Antibody substitutions against Pseudomonas Cas2

The target is the CRISPR-associated protein Cas2 from Pseudomonas: MIRVLLSLDLEKSEDQRDDFYAILESKGWKKTKDVDTVWTIKFTKLDPDNEDHYKRIRNRLASVFIEAATELKLKRVRYVAQLGNAEVIARVIKKADDKYKCFGGVLYPEK

The starting antibody Fv, numbered sequentially along each chain, is: VH: EVKLQESGPSLVKPSQTLSLTCSVTGDSITNQYWSWIRQFPGNRLEYMGFVLTPNLISYNPSLKSRISITRDTSKNQYYLDLNSVTTEDTAVYYCANLEKDYWGQGTTVTVSS VL: DIELTQSPATLSVTPGNSVSISCRASQSLILYDGLSQLFWYQQKSHESPRLLIKYGEILESGIPSRFSGSGSGTDFTLSINSVETEDLAVYFCQQKHLSRVTFGGGTKLEIK

Computed backbone of the complex, before any changes:
Amino acid sequence: MIRVLLSLDLEKSEDQRDDFYAILESKGWKKTKDVDTVWTIKFTKLDPDNEDHYKRIRNRLASVFIEAATELKLKRVRYVAQLGNAEVIARVIKKADDKYKCFGGVLYPEK
Amino acid sequence: EVKLQESGPSLVKPSQTLSLTCSVTGDSITNQYWSWIRQFPGNRLEYMGFVLTPNLISYNPSLKSRISITRDTSKNQYYLDLNSVTTEDTAVYYCANLEKDYWGQGTTVTVSS
Amino acid sequence: DIELTQSPATLSVTPGNSVSISCRASQSLILYDGLSQLFWYQQKSHESPRLLIKYGEILESGIPSRFSGSGSGTDFTLSINSVETEDLAVYFCQQKHLSRVTFGGGTKLEIK
């Protein structure tokens, strides 16, 4: 079992935010009660000792958010995620060449 | 156990509006994709569209001028309205959630004068 | 929209033999995660469709292991090893690429 904790930042209207949340809930993601922007999901059949399974989760996250951004025509989705015991990742979903794509993000501010 | 049940008229006259209800028991319809799919004589399946939220609805382009899919979360139901029907709309109509493989039994609707 | 072409339209088979059903998509069904958005359904007479195979090759829980799926991108195959009389049905492929669902024309499996 690999558990995921994820925080989202959307550049969107209020209506698009609620629809984006509905898409995530439809896919089994759960929003935390008191901490805004924070979501969890678990992958019960994936092995925390198998590095390829972490890659599958990273690619699944990108796929879900690209689909949601495409449906809602969002300007940008940024997310930070902890996958099990792996290092924290940061990603940005935005259009490039008229298609939504996933880019690496910057986790910490530069000095 | 989740159950989907279609209800509505079995016979509709040409030019009228076909209205169907899908009643869902055993799960909430909130924040899930709810679809209508129809099957013509000869087995061909046609995806008609879905509703997820009041603002996130998608229709098959071939039906877009005639179709409306809506929901009522307080009744745990969602609906199909198909305007200006012809005999070519004669089919078995299914309500479904394709992500969870939930299907109704289907309801036969005949369009005839 | 993405067209799905199934072949053959009809198969007739003696129980115990194996069959294959083809589905071809007009464009690639692969998303960012590398999974093909192709699904196989079985529909017995007077019943609603039932999911057999997800993402071209993943067997749905509760489906007999004699069913298998293969292929990726545009060309997909549903295989039934050692067909049983209960497998009499129409079989459909379906795609869900970017929420734009379409179905193949169906393949009727007849049992001799």

All structures and binding effects described here are inferred by computation, and none has been measured.

The first trial, VH Y33Q/VL D33I, performs about level with the starting design in silico. VH Y33 lay against target S26 and hydrogen-bonded to target E71, whereas glutamine only grazes S26. VL D33 gives up a salt bridge to target R60, and isoleucine makes a backbone hydrogen bond to target N59. The losses may be offset nearby, as VL Y55 bonds to R60 and VL L31 gains contact with target S63 and I66. Neither substitution is kept.

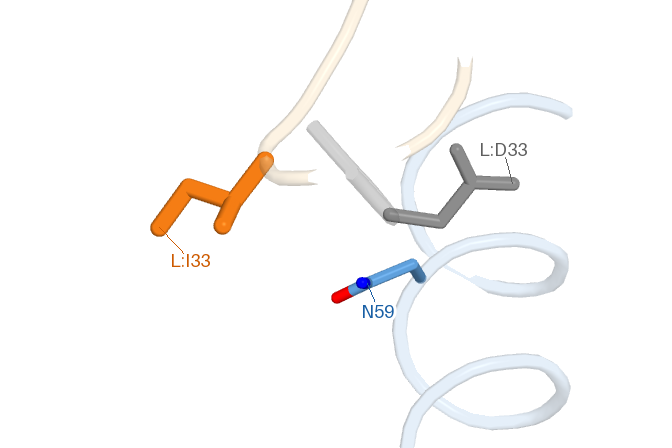
VL D33I beside target N59, with the old binder laid onto the new pose; close-ups show old side chains gray, new ones orange and target residues blue. Here and below, any dashes link polar atoms that lie close in one sampled model; the text follows the consensus of the predictions, so the two can differ.

VH Y33R, tried next, outperforms the starting design in silico. Arginine replaces the tyrosine's hydrogen bond to target E71 with a salt bridge. Pairing opposite charges appears to be worth more than the lost contact with target S26 and the lost bond from VL S99 to E71. This becomes the best design so far.

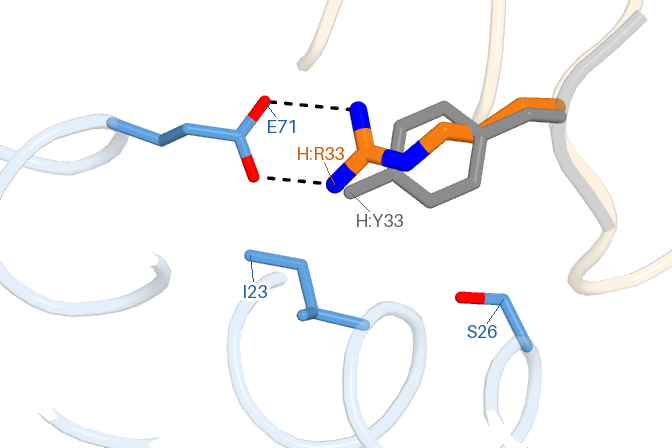
VH Y33R with target I23, S26 and E71.

With VH L52V, the design underperforms the best so far by a wide margin in silico. This CDR-H2 leucine rests on A22 and I23, a nonpolar patch on a target helix, and the variant cannot be placed reliably. Valine is also hydrophobic, but it is shorter and branches closer to the backbone, so it may not reach the patch.

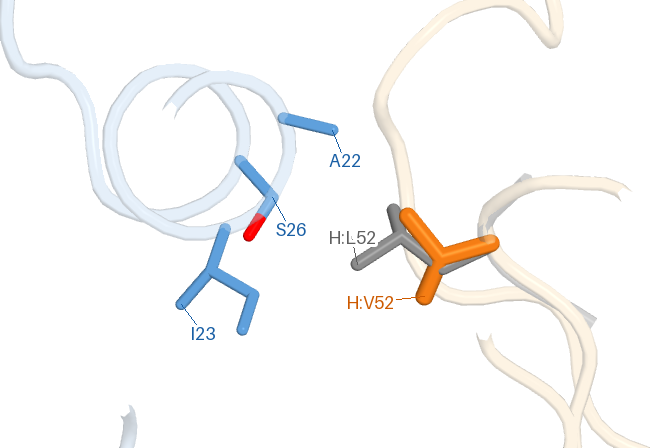
VH L52V with target A22, I23 and S26.

At the same position, VH L52E also underperforms heavily in silico, again without a dependable binding model. Glutamate has more reach than valine, but would bring a charge against target A22 and I23. Shedding water from a carboxylate with no partner to receive it is probably costly, and leucine stays.

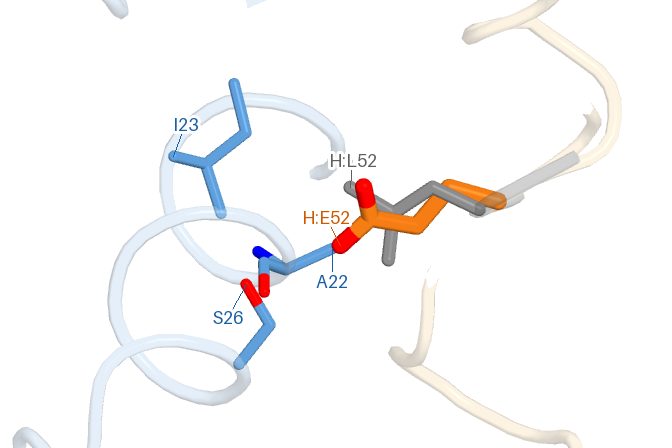
VH L52E with target A22, I23 and S26.

Turning to CDR-L1, VL L31N underperforms in silico. Leucine leans on target E67, while the similarly sized but polar asparagine only brushes target S63. VL S99 recovers its bond to target E71, which is not enough to compensate. Even a charged residue such as glutamate has a carbon stem, and leucine may be the better cover for it.

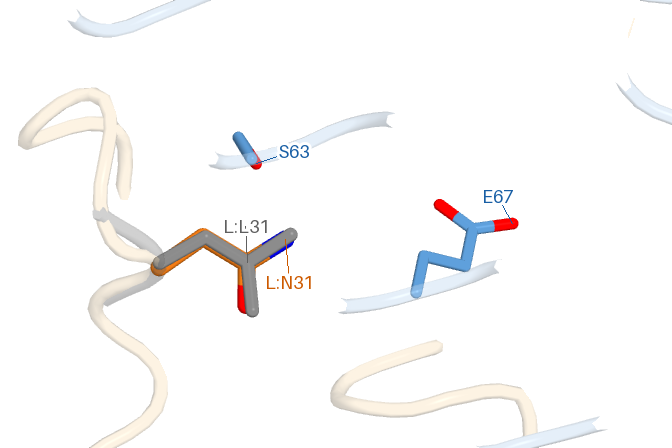
VL L31N with target S63 and E67.

The pair VH L56S/VL L31S underperforms by a long way in silico. VH L56 lay across target D19, I23 and L72, and VL L31 against target E67; with both shortened to serine, no trustworthy pose emerges. Lost hydrophobic contact is a likely cause, though the blame cannot be divided between the sites.

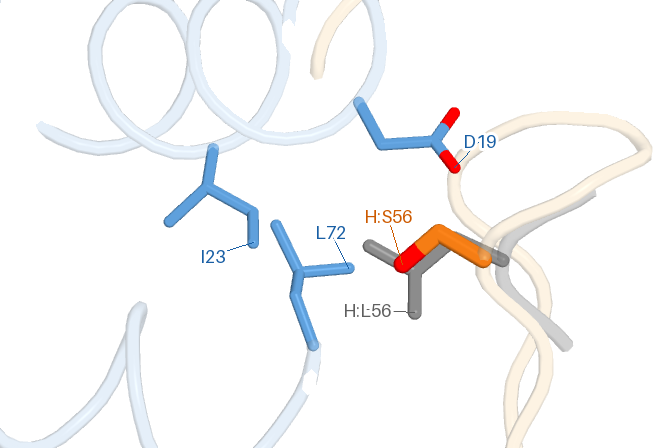
VH L56S with target D19, I23 and L72.

In silico, VH N55L/L56A greatly underperforms as well, and its placement is uncertain. VH N55 had only a glancing contact with target D19, and leucine offers that acid no polar partner. Alanine at VH 56 stays nonpolar but probably falls short of target I23 and L72. Both variants that shrink VH L56 fare badly, although each carries a second substitution.

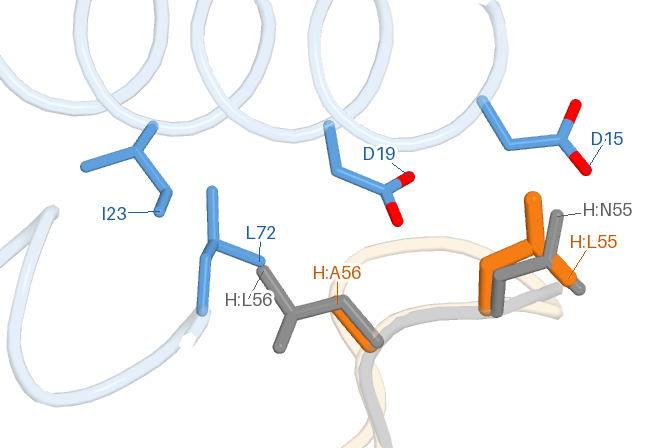
VH N55L/L56A laid onto the earlier design's pose, with target D15, D19, I23 and L72.

Combining VH N31Q/VL D33S gives a design that underperforms severely in silico. VH N31 sat against target A22 and E25, with a hydrogen bond to E25 and a backbone-to-backbone bond to target S26. VL D33 touched target N59 and S63 and paired with R60. A longer amide could upset the first fit, and serine cannot form the salt bridge, but the variant has no reliable pose in which to check either idea.

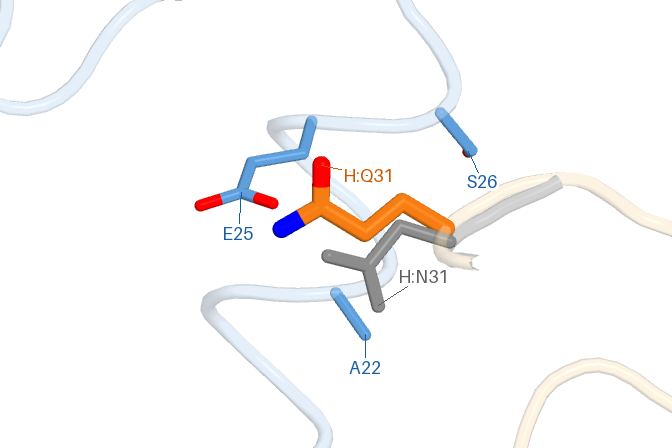
VH N31Q laid onto the earlier design's pose, with target A22, E25 and S26.

VL L31W underperforms the best design so far in silico. Tryptophan keeps the contact with target E67, reaches I66 and hydrogen-bonds to S63, and VL S99 regains its bond to target E71. However, VL Y32 loses touch with target N59, and S99 no longer sits as snugly on E71. The large ring may disturb its neighbors, so extra contacts at one residue need not improve the whole. Leucine is retained.

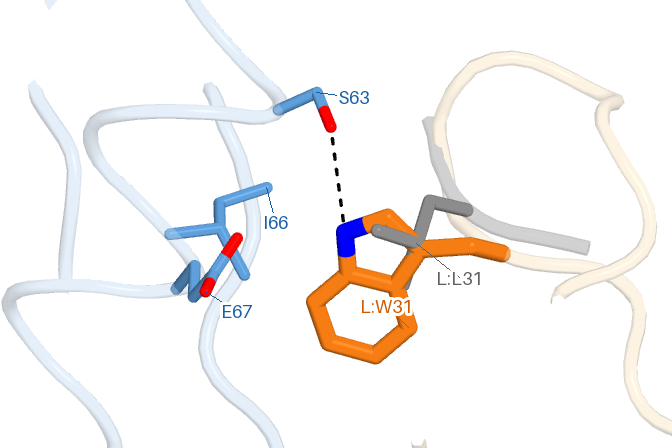
VL L31W with target S63, I66 and E67.

Back in CDR-H2, VH N55R outperforms the best design so far in silico. Where asparagine scarcely met target D19, arginine lies along D15 and D19 and forms a salt bridge with D19. VH T53 settles against D19 as VH L56 loses contact with it, and VL S99 bonds to target E71 again. A long, positive side chain seems well matched to this acidic stretch of helix. VH R55 is carried forward alongside VH R33.

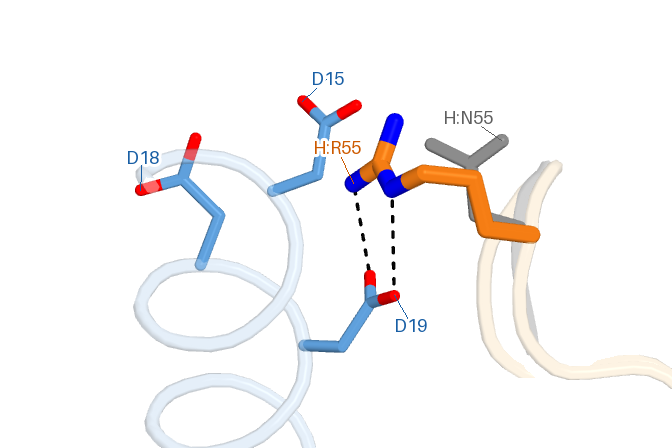
VH N55R with target D15, D18 and D19.

The nearby substitution VH T53D underperforms sharply in silico. Threonine touches target D19 and hydrogen-bonds to it, while the aspartate variant yields no convincing pose. Aspartate would replace a hydrogen-bond donor with a negative charge facing another, so repulsion is a plausible explanation.

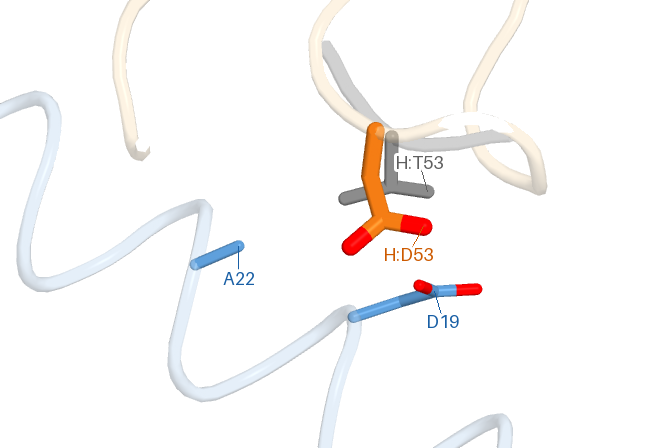
VH T53D laid onto the earlier design's pose, with target D19 and A22.

VL D33Y roughly ties the best design so far in silico. The salt bridge to target R60 disappears, and tyrosine only skims target N59. As in the isoleucine variant, VL Y55 takes up a hydrogen bond to R60 and VL L31 reaches target I66; VH E99 also bonds to target S26. The salt bridge therefore looks replaceable when other residues step in, but with no gain, aspartate stays.

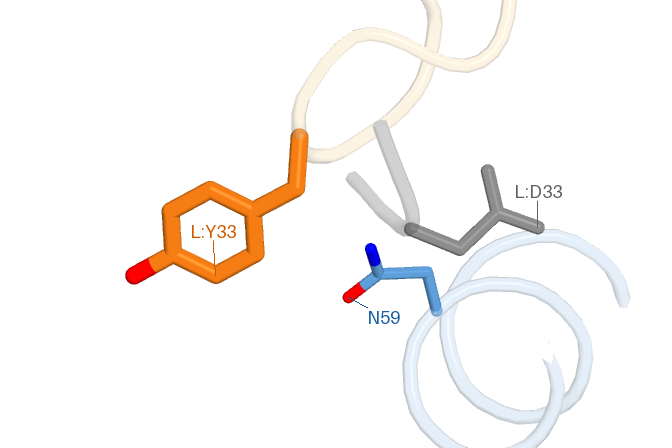
VL D33Y beside target N59, with the old binder laid onto the new pose.

The double substitution VH L52F/E99D underperforms in silico. Phenylalanine still covers target A22 and I23 and extends to S26. VH E99 by now only grazes target S26 and K27, and the shorter aspartate makes no lasting contact. Among shifts elsewhere, VL Y32 gains hydrogen bonds, while VH N31 loses its close fit to target E25 and its backbone bond to S26. The ring may crowd that region, but the two substitutions cannot be judged separately.

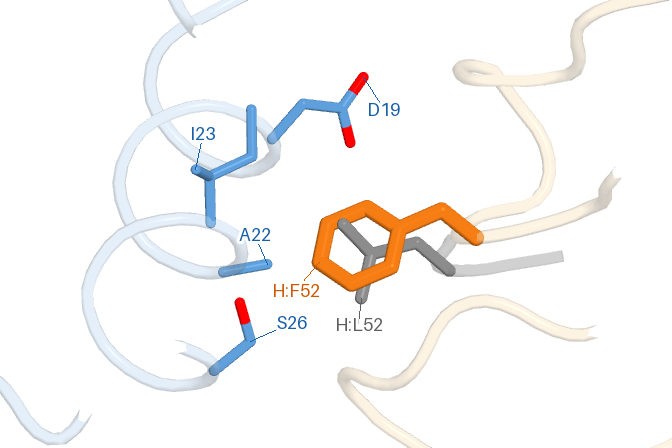
VH L52F with target D19, A22, I23 and S26.

On its own, VL D33S underperforms by a large margin in silico. Serine holds none of the aspartate's contacts with target N59, R60 and S63, and the pose shifts, pulling VH R55 off target D15 and VH T53 out of close contact with D19. Since tyrosine is tolerated, lost charge alone is an unlikely explanation; serine may offer neither the charge nor enough bulk. This substitution could also account for the earlier result with VH N31Q, leaving the effect of that glutamine unknown.

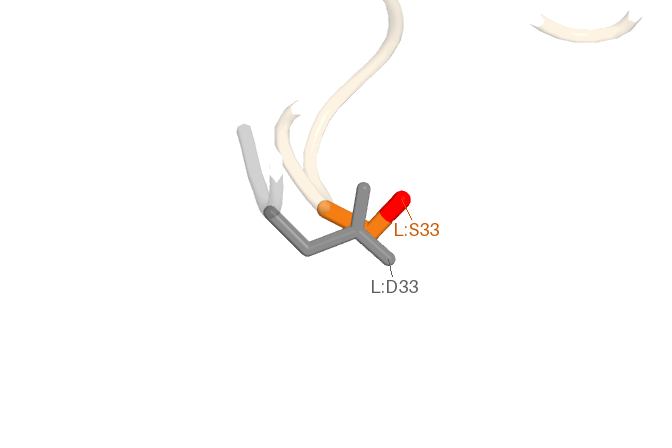
VL D33S, with the old binder laid onto the new pose and no target residue close enough to be drawn.

For VL Y32F, performance in silico is essentially unchanged. Phenylalanine covers the same target surface of N59, A62, S63, I66 and C102 and adds a backbone hydrogen bond to S63, while VL S99 loses its bond to target E71. The ring, more than the hydroxyl, appears to do the work. Tyrosine remains.

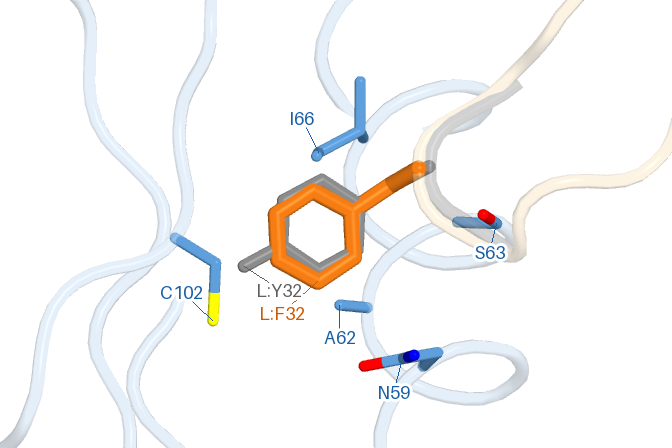
VL Y32F with target N59, A62, S63, I66 and C102.

In CDR-L3, VL L98F/S99N outperforms the best design so far in silico. Leucine hardly reached target E67, whereas phenylalanine spreads over I66, E67 and T70. Asparagine keeps the hydrogen bond that serine made to target E71, and VH L56 now rests against E71 too. The added aromatic contact is an appealing explanation, but the gain belongs to the pair, and both substitutions are kept.

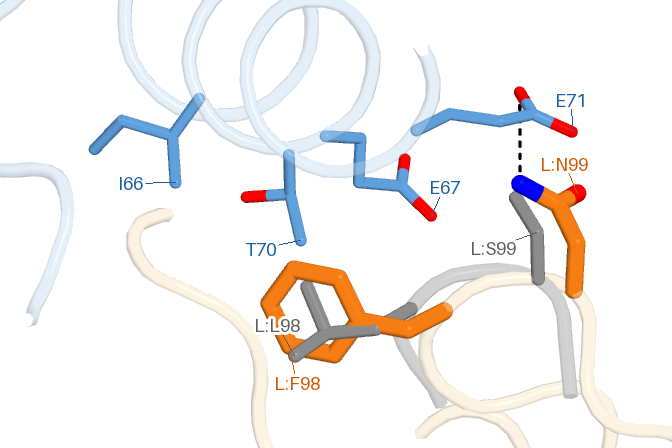
VL L98F/S99N with target I66, E67, T70 and E71.

The best design overall carries VH Y33R/N55R and VL L98F/S99N. It far outperforms the starting design in silico, and its interface is predicted with confidence.

Its sequence is: VH: EVKLQESGPSLVKPSQTLSLTCSVTGDSITNQRWSWIRQFPGNRLEYMGFVLTPRLISYNPSLKSRISITRDTSKNQYYLDLNSVTTEDTAVYYCANLEKDYWGQGTTVTVSS VL: DIELTQSPATLSVTPGNSVSISCRASQSLILYDGLSQLFWYQQKSHESPRLLIKYGEILESGIPSRFSGSGSGTDFTLSINSVETEDLAVYFCQQKHFNRVTFGGGTKLEIK

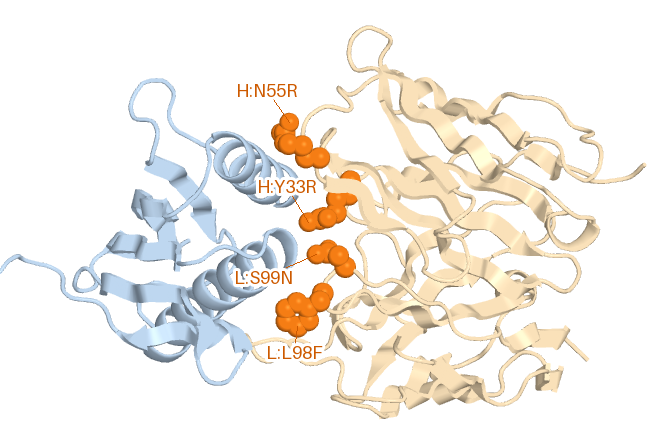
The final complex, with the target pale blue, the binder pale orange and side chains that differ from the start as orange spheres.

Against this target, the predictions favor positive charge facing the acidic helical surfaces: arginine at VH 33 for target E71 and at VH 55 for target D19. Hydrogen-bond donors accompany them, with VH T53 at D19, VL N99 at E71 and VH N31 at target E25. The nonpolar patch of target A22, I23 and L72 is best served by leucines at VH 52 and 56, though the evidence for VH 56 comes only from paired substitutions.

In VL, the predictions favor an aromatic ring at 32 over target A62, I66 and C102, leucine at 31 against target E67, and phenylalanine at 98 across target I66, E67 and T70, as tested with VL N99. VL 33 accepts either aspartate paired with target R60 or a bulkier neutral residue. They argue against negative charge at VH 52 or 53, shortening the CDR-H2 leucines, serine at VL 33, and either a small polar residue or an oversized ring at VL 31.